Biochemist: The target is the ribonuclease P protein component from Actinomycetes: MLPSENRLRRRDDFGTAVRRGRRAGRPHLVVHLSSGNDPHPAAETPLPPRAGFVVSKAVGNAVTRNRVKRRLRHLVRDRLSGLPPGSLVVVRALPGADGATYDQLARDLDAALERLLGGVRP

The starting antibody Fv, numbered sequentially along each chain, is: VH: EVQLVQSGAEVKKPGSSVKVSCKASGYIITFLKMHWVRQAPGQGLEWIGEINPNNGNTKYNQKFKDRATLTVDKSTSTAYMELSSLRSEDTAVYYCARELFSSHRGPAGVWGQGTLVTVSS VL: DIQMTQSPSSVSASVGDRVTITCKASQSVSNYFAWYQQKPGKSPKLLIYKGGTLGSGVPSRFSDSGSGTDFTLTISSLQPEDFATYFCQQYYSDPRTFGGGTKVEIK

Structural biologist: All the structures and binding effects here are computed predictions, not experimental findings.

Biochemist: The first variant is VH F31→Q/L32→F. VH F31 rests against target S35, P84 and L117, and VH L32 also meets that leucine. Is binding impaired?

Structural biologist: Yes, severely, in the prediction. No reliable pose emerges, so the new contacts are unknown. Changing both hydrophobic neighbours of target L117 at once may disrupt the fit there.

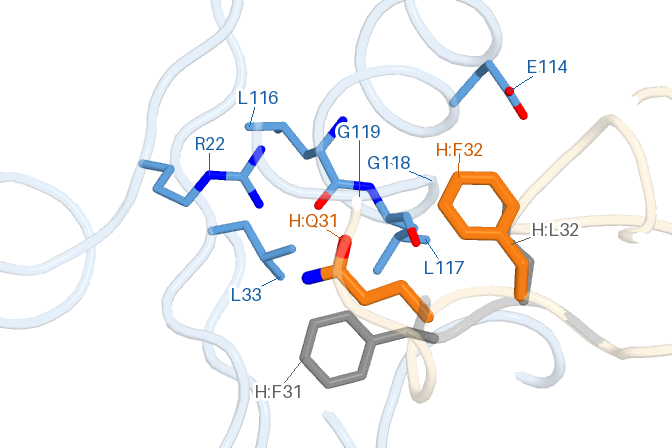
VH F31→Q/L32→F overlaid on the earlier pose near target L117 and G118, with old side chains gray, new ones orange and target residues blue. The close-ups each come from a single predicted structure, whose polar contacts are dashed; the text goes by what most predictions agree on, which may be fewer bonds.

Biochemist: VH L32 touches target L117, and VH L100 lies against target E114. What's the verdict on VH L32→I/L100→R?

Structural biologist: Neutral. Predicted binding is about the same, so the starting design remains our reference. The isoleucine keeps the L117 contact, as a similar hydrophobe might, while the arginine only grazes E114 and forms no salt bridge. VL T53 loses contact with target R107.

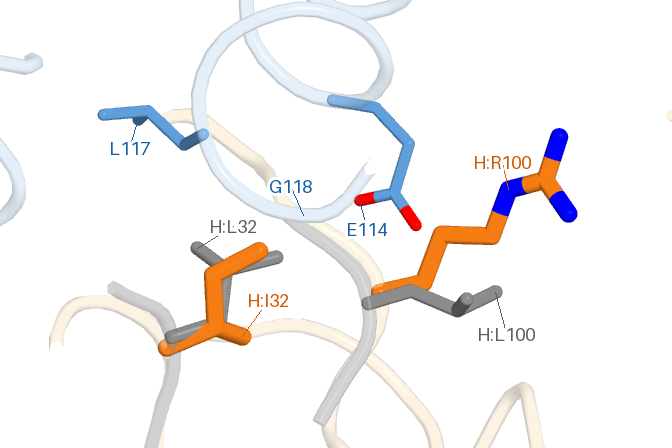
VH L32→I/L100→R beside target E114, L117 and G118.

Biochemist: VH F101 nestles among target R79, G82, D110, L113, E114 and L117, its backbone hydrogen-bonded to E114. VH S103 touches target R79. Does VH F101→Y/S103→E show enhanced affinity over the reference?

Structural biologist: No, predicted affinity is diminished. The tyrosine adds a hydrogen bond to the target R79 backbone but loses D110, and VL T53 leaves target R107. The glutamate forms a salt bridge with R79 yet sits close to target D78, so repulsion may offset the gains.

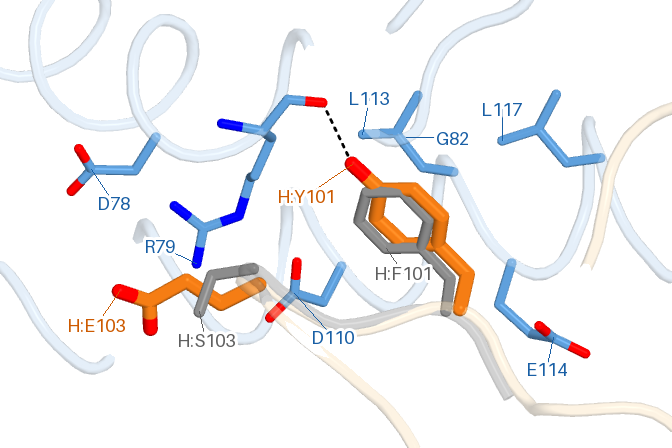
VH F101→Y/S103→E with target D78, R79, D110 and E114.

Biochemist: VH F31→M/S103→H replaces the ring against target S35, P84 and L117, and the serine against target R79. Is binding tightened or loosened?

Structural biologist: Greatly loosened, by the look of the prediction. The complex is too uncertain to read contacts from, and I can't separate the two mutations.

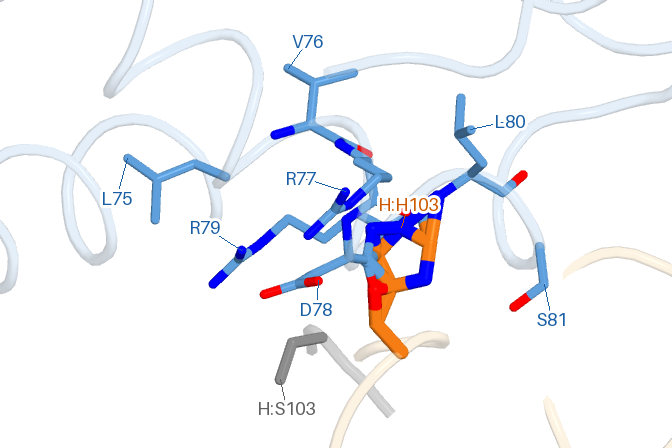
VH S103→H near target D78, R79 and S81.

Biochemist: VH T30 hydrogen-bonds to the backbone of target L117, while VH S103 leans on target R79. Characterise the effect of VH T30→I/S103→P.

Structural biologist: Favourable: modelled binding improves, and both mutations enter the reference. The proline still meets R79, but the isoleucine has no steady partner, and VL T53 loses target R107. The contacts don't explain the gain. Proline restricts the backbone and might steady CDR-H3, though either mutation could be responsible.

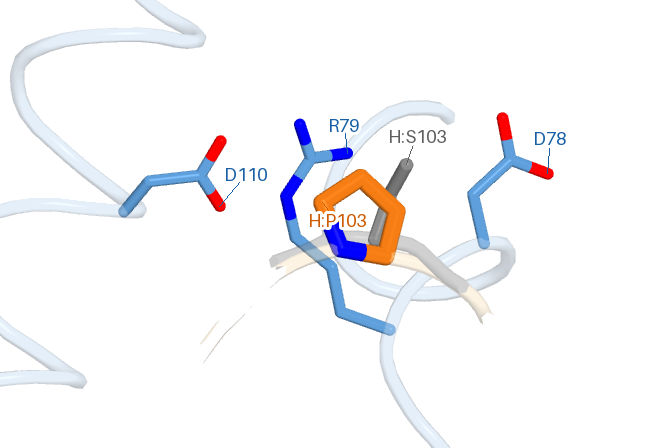
VH S103→P with target D78, R79 and D110.

Biochemist: In this reference, VH Y27 just brushes target V120, R121 and P122, and VH L100 contacts target E114. Is binding impaired by VH Y27→L/L100→D?

Structural biologist: Yes, it's predicted to be heavily impaired, with no dependable pose. Aspartate would put a negative charge near target E114, a plausible penalty, although losing the tyrosine may also matter.

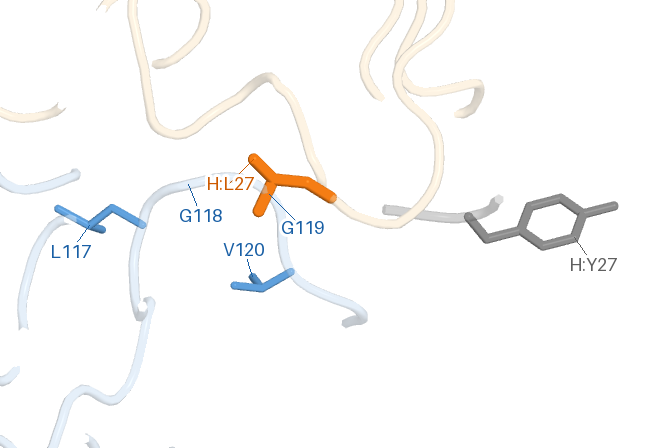
VH Y27→L overlaid on the earlier pose near target G118, G119 and V120.

Biochemist: What's the verdict on VH L32→V/L100→N, which replaces the leucines touching target L117 and E114, respectively?

Structural biologist: Unfavourable, with much weaker predicted binding and no trustworthy placement of the antibody. Valine is shorter and asparagine more polar, so packing could suffer at both sites.

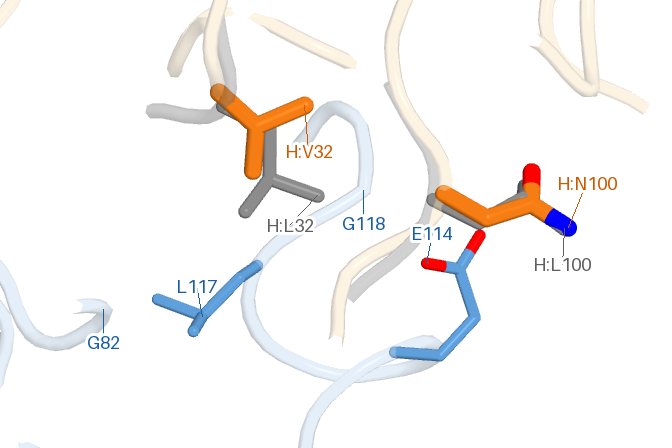
VH L32→V/L100→N superimposed on the earlier pose beside target E114 and L117.

Biochemist: VH I28 contacts target G119 and V120, and VH F101 sits between the target's helical stretches around R79 and E114. Does VH I28→F/F101→I enhance affinity over the reference?

Structural biologist: No, computed affinity is greatly diminished. VH F28 meets target V120 and R121, and VH H104 gains a backbone hydrogen bond with target D78. However, VH I101 no longer reaches target G82 or L117, suggesting that a branched side chain fills this site less well than the ring.

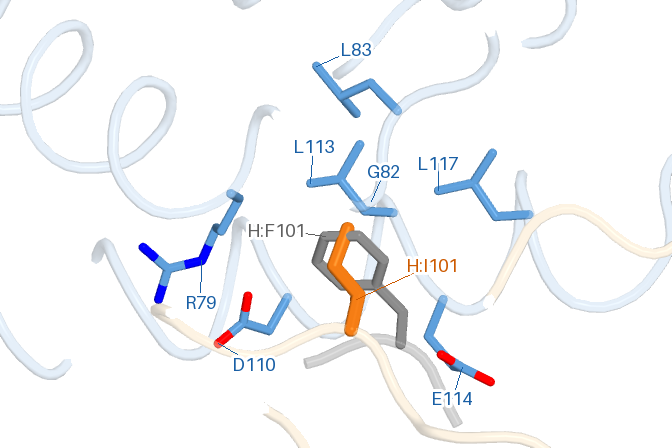
VH F101→I among target R79, G82, L113, E114 and L117.

Biochemist: VH F31 covers target S35, P84 and L117, and VH N54 rests on target P84 and P85. With VH F31→T/N54→I, is binding tightened or loosened?

Structural biologist: Loosened a great deal, in the model. The pose shifts, leaving the threonine with only P84 and the isoleucine skimming P85. Thinner packing across that patch probably contributes.

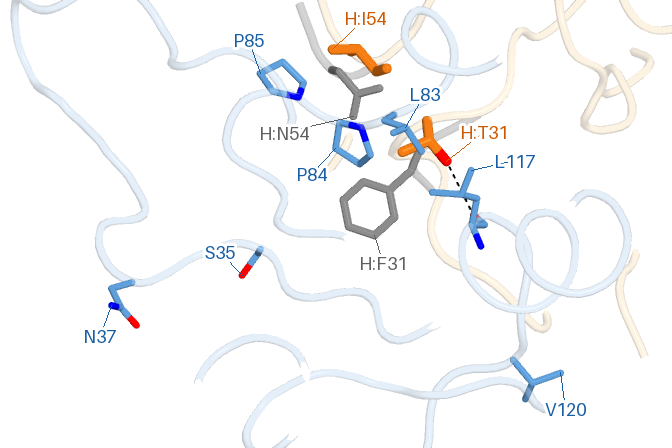
VH F31→T/N54→I with target S35, P84, P85 and L117.

Biochemist: VH N54→M/F101→D changes the asparagine on target P84 and P85, and the ring between the target helices. Characterise its effect.

Structural biologist: Unfavourable: predicted binding suffers badly, and no clear pose remains. I suspect the cost of burying aspartate near target D110 and E114, both acidic, but the methionine's share is unknown.

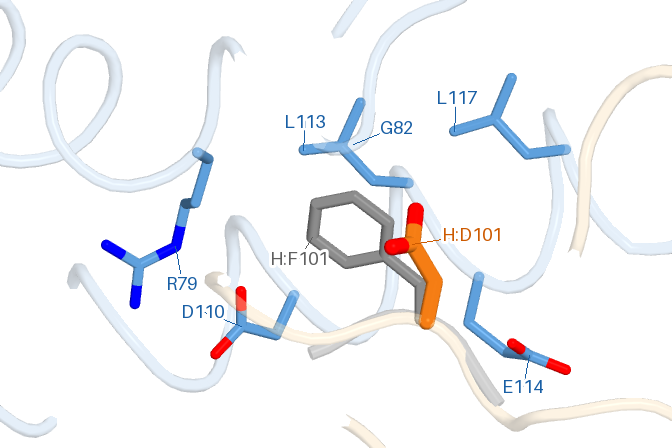
VH F101→D overlaid on the earlier pose among target R79, D110, L113 and E114.

Biochemist: VH F31 and L32 both lie against target L117. Is binding impaired by VH F31→D/L32→F?

Structural biologist: Yes, a large loss is predicted, without a usable pose. Both variants containing VH F32 fare badly, which could reflect crowding, but both also alter VH F31. Here, a charge beside a hydrophobic patch may add to the cost.

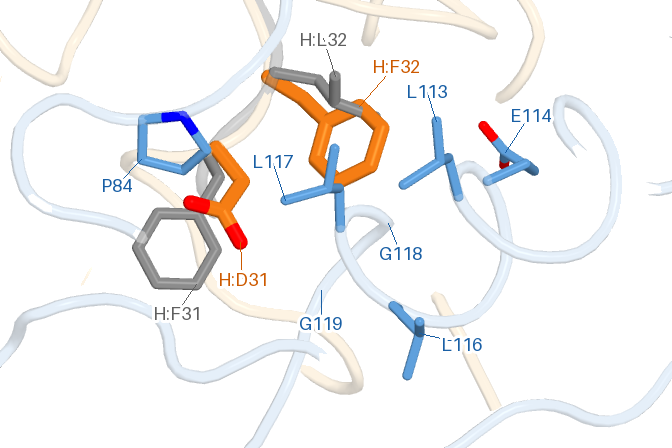
VH F31→D/L32→F superimposed on the earlier pose near target P84 and L117.

Biochemist: VH Y27 lightly touches target V120 through P122, and VH P103 sits against target R79. What's the verdict on VH Y27→N/P103→W?

Structural biologist: Unfavourable, with far weaker binding expected. The new contacts can't be assigned. Tryptophan adds bulk and removes proline's backbone restraint, which might unsettle CDR-H3, though the tyrosine's removal could contribute too.

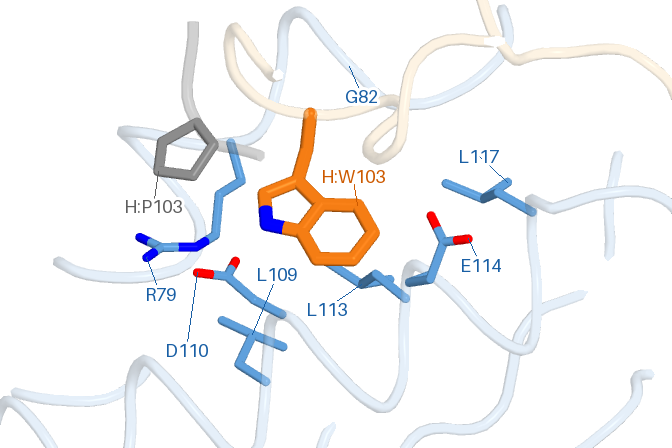
VH P103→W overlaid on the earlier pose near target R79, D110 and L113.

Biochemist: VH R98 forms a salt bridge with target E114 and lies against target G118, hydrogen-bonding to its backbone. VH Y27 grazes the target's last three residues. Does VH Y27→L/R98→K show enhanced affinity?

Structural biologist: No, it's sharply diminished in the prediction. The lysine keeps the salt bridge but loses both G118 interactions. The leucine brushes target V120 and R121, and VH F31 loses target S35. Arginine's broad guanidinium group may bridge two partners where lysine can't, although that mutation isn't isolated.

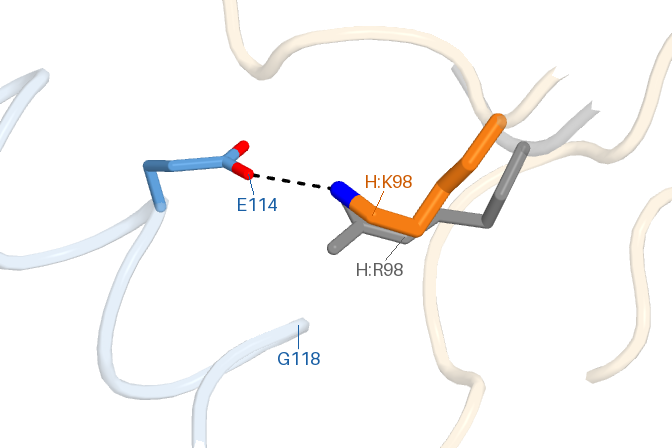
VH R98→K with target E114 and G118.

Biochemist: VH F31→V/R98→N replaces the ring on target S35, P84 and L117, and the arginine linking target E114 and G118. Is binding tightened or loosened?

Structural biologist: Markedly loosened, as modelled, with no convincing pose. Asparagine is short and uncharged, so it can't supply the salt bridge, which probably accounts for part of the loss.

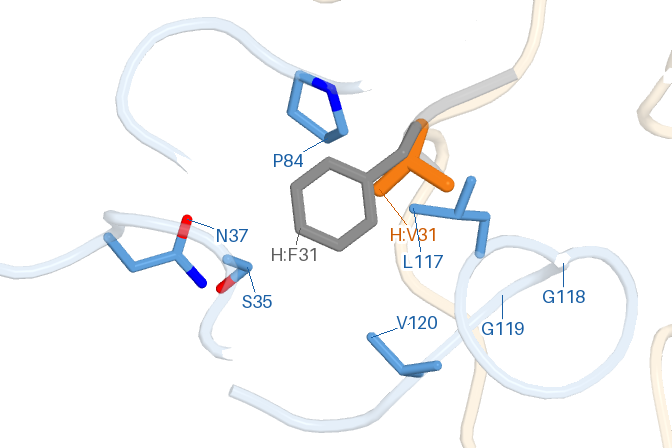
VH F31→V superimposed on the earlier pose near target S35, P84 and L117.

Biochemist: Characterise VH F31→M/N54→Y, which changes that same ring along with the asparagine against target P84 and P85.

Structural biologist: Unfavourable: computed binding suffers. The tyrosine retains both prolines, while the methionine keeps target L117 and trades S35 and P84 for V120. A flexible methionine may hold this patch less firmly, but the contacts give no clear cause.

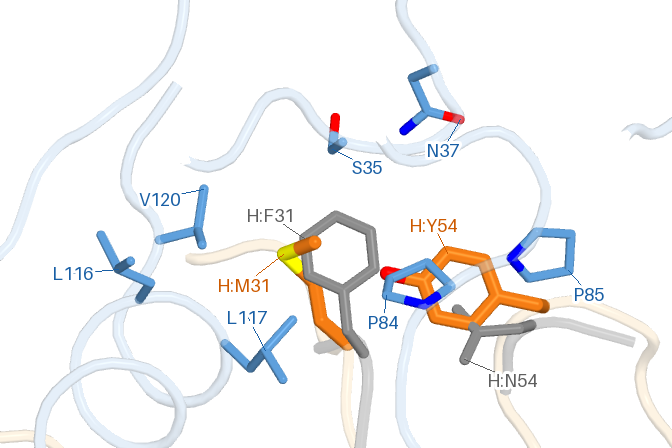
VH F31→M/N54→Y with target P84, P85, L117 and V120.

Biochemist: Again VH F31 starts on target S35, P84 and L117, and VH N54 on target P84 and P85. Is binding impaired by VH F31→N/N54→R?

Structural biologist: Not at all; it's predicted to be enhanced, and this becomes the reference. VH N31 touches target L117 and hydrogen-bonds to its backbone, while VH R54 lies against both prolines. The pose shifts: VH Y27 gains target G118, VH I28 loses target V120, and VH L32 loses target L117. A well-placed amide may compensate for the lost ring, but the credit belongs to the pair.

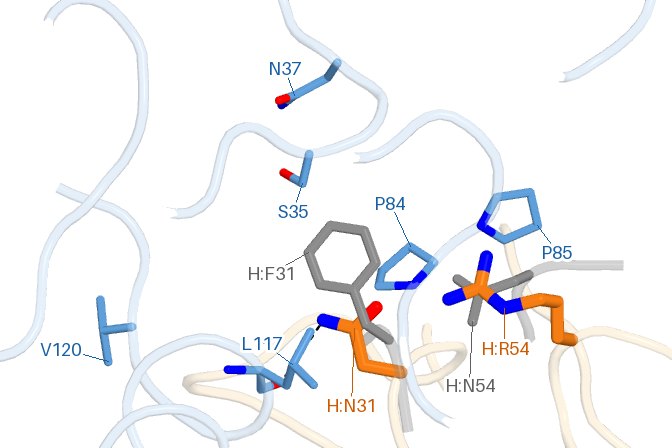
VH F31→N/N54→R with target P84, P85 and L117.

Biochemist: VH L100 still contacts target E114, and VH P103 now meets target D78 and R79. What's the verdict on VH L100→K/P103→H?

Structural biologist: Unfavourable, with much weaker predicted binding. Both new residues keep the same partners, and VH L32 regains target L117, so the contacts don't account for it. Losing proline's rigidity is one possibility.

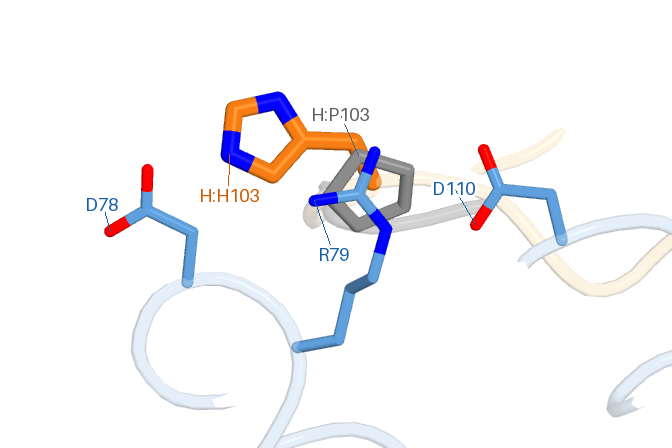
VH P103→H beside target D78, R79 and D110.

Biochemist: Which design ranks highest overall?

Structural biologist: The one carrying VH T30→I/F31→N/N54→R/S103→P, which has a confidently modelled interface and is predicted to bind far better than the start: VH: EVQLVQSGAEVKKPGSSVKVSCKASGYIIINLKMHWVRQAPGQGLEWIGEINPRNGNTKYNQKFKDRATLTVDKSTSTAYMELSSLRSEDTAVYYCARELFSPHRGPAGVWGQGTLVTVSS VL: DIQMTQSPSSVSASVGDRVTITCKASQSVSNYFAWYQQKPGKSPKLLIYKGGTLGSGVPSRFSDSGSGTDFTLTISSLQPEDFATYFCQQYYSDPRTFGGGTKVEIK

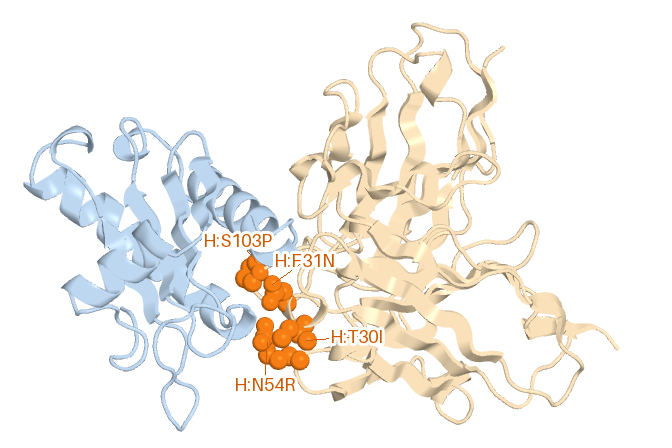
The whole final complex, with the target pale blue, the binder pale orange and side chains that differ from the start as orange spheres.

Biochemist: So what does this target want from a binder?

Structural biologist: The predictions favour an interface carried by VH and centred on CDR-H3. That means phenylalanine at VH 101 between the target helices, arginine at VH 98 linking target E114 to the G118 backbone, and proline at VH 103 against target D78 and R79. Leucine suits VH 100, though arginine is tolerated alongside VH I32.

Around that core, they favour VH N31 bonding to the target L117 backbone, paired with VH R54 over target P84 and P85. VH Y27 and framework V2 cover target G118 and G119, respectively. VH I30 comes with the proline and has no steady contact of its own.

They disfavour acidic side chains near target D78, D110 or E114, shorter replacements for VH R98 or F101, and bulky rings at VH 32 or 103. Since every variant changes two residues, these individual preferences remain inferences.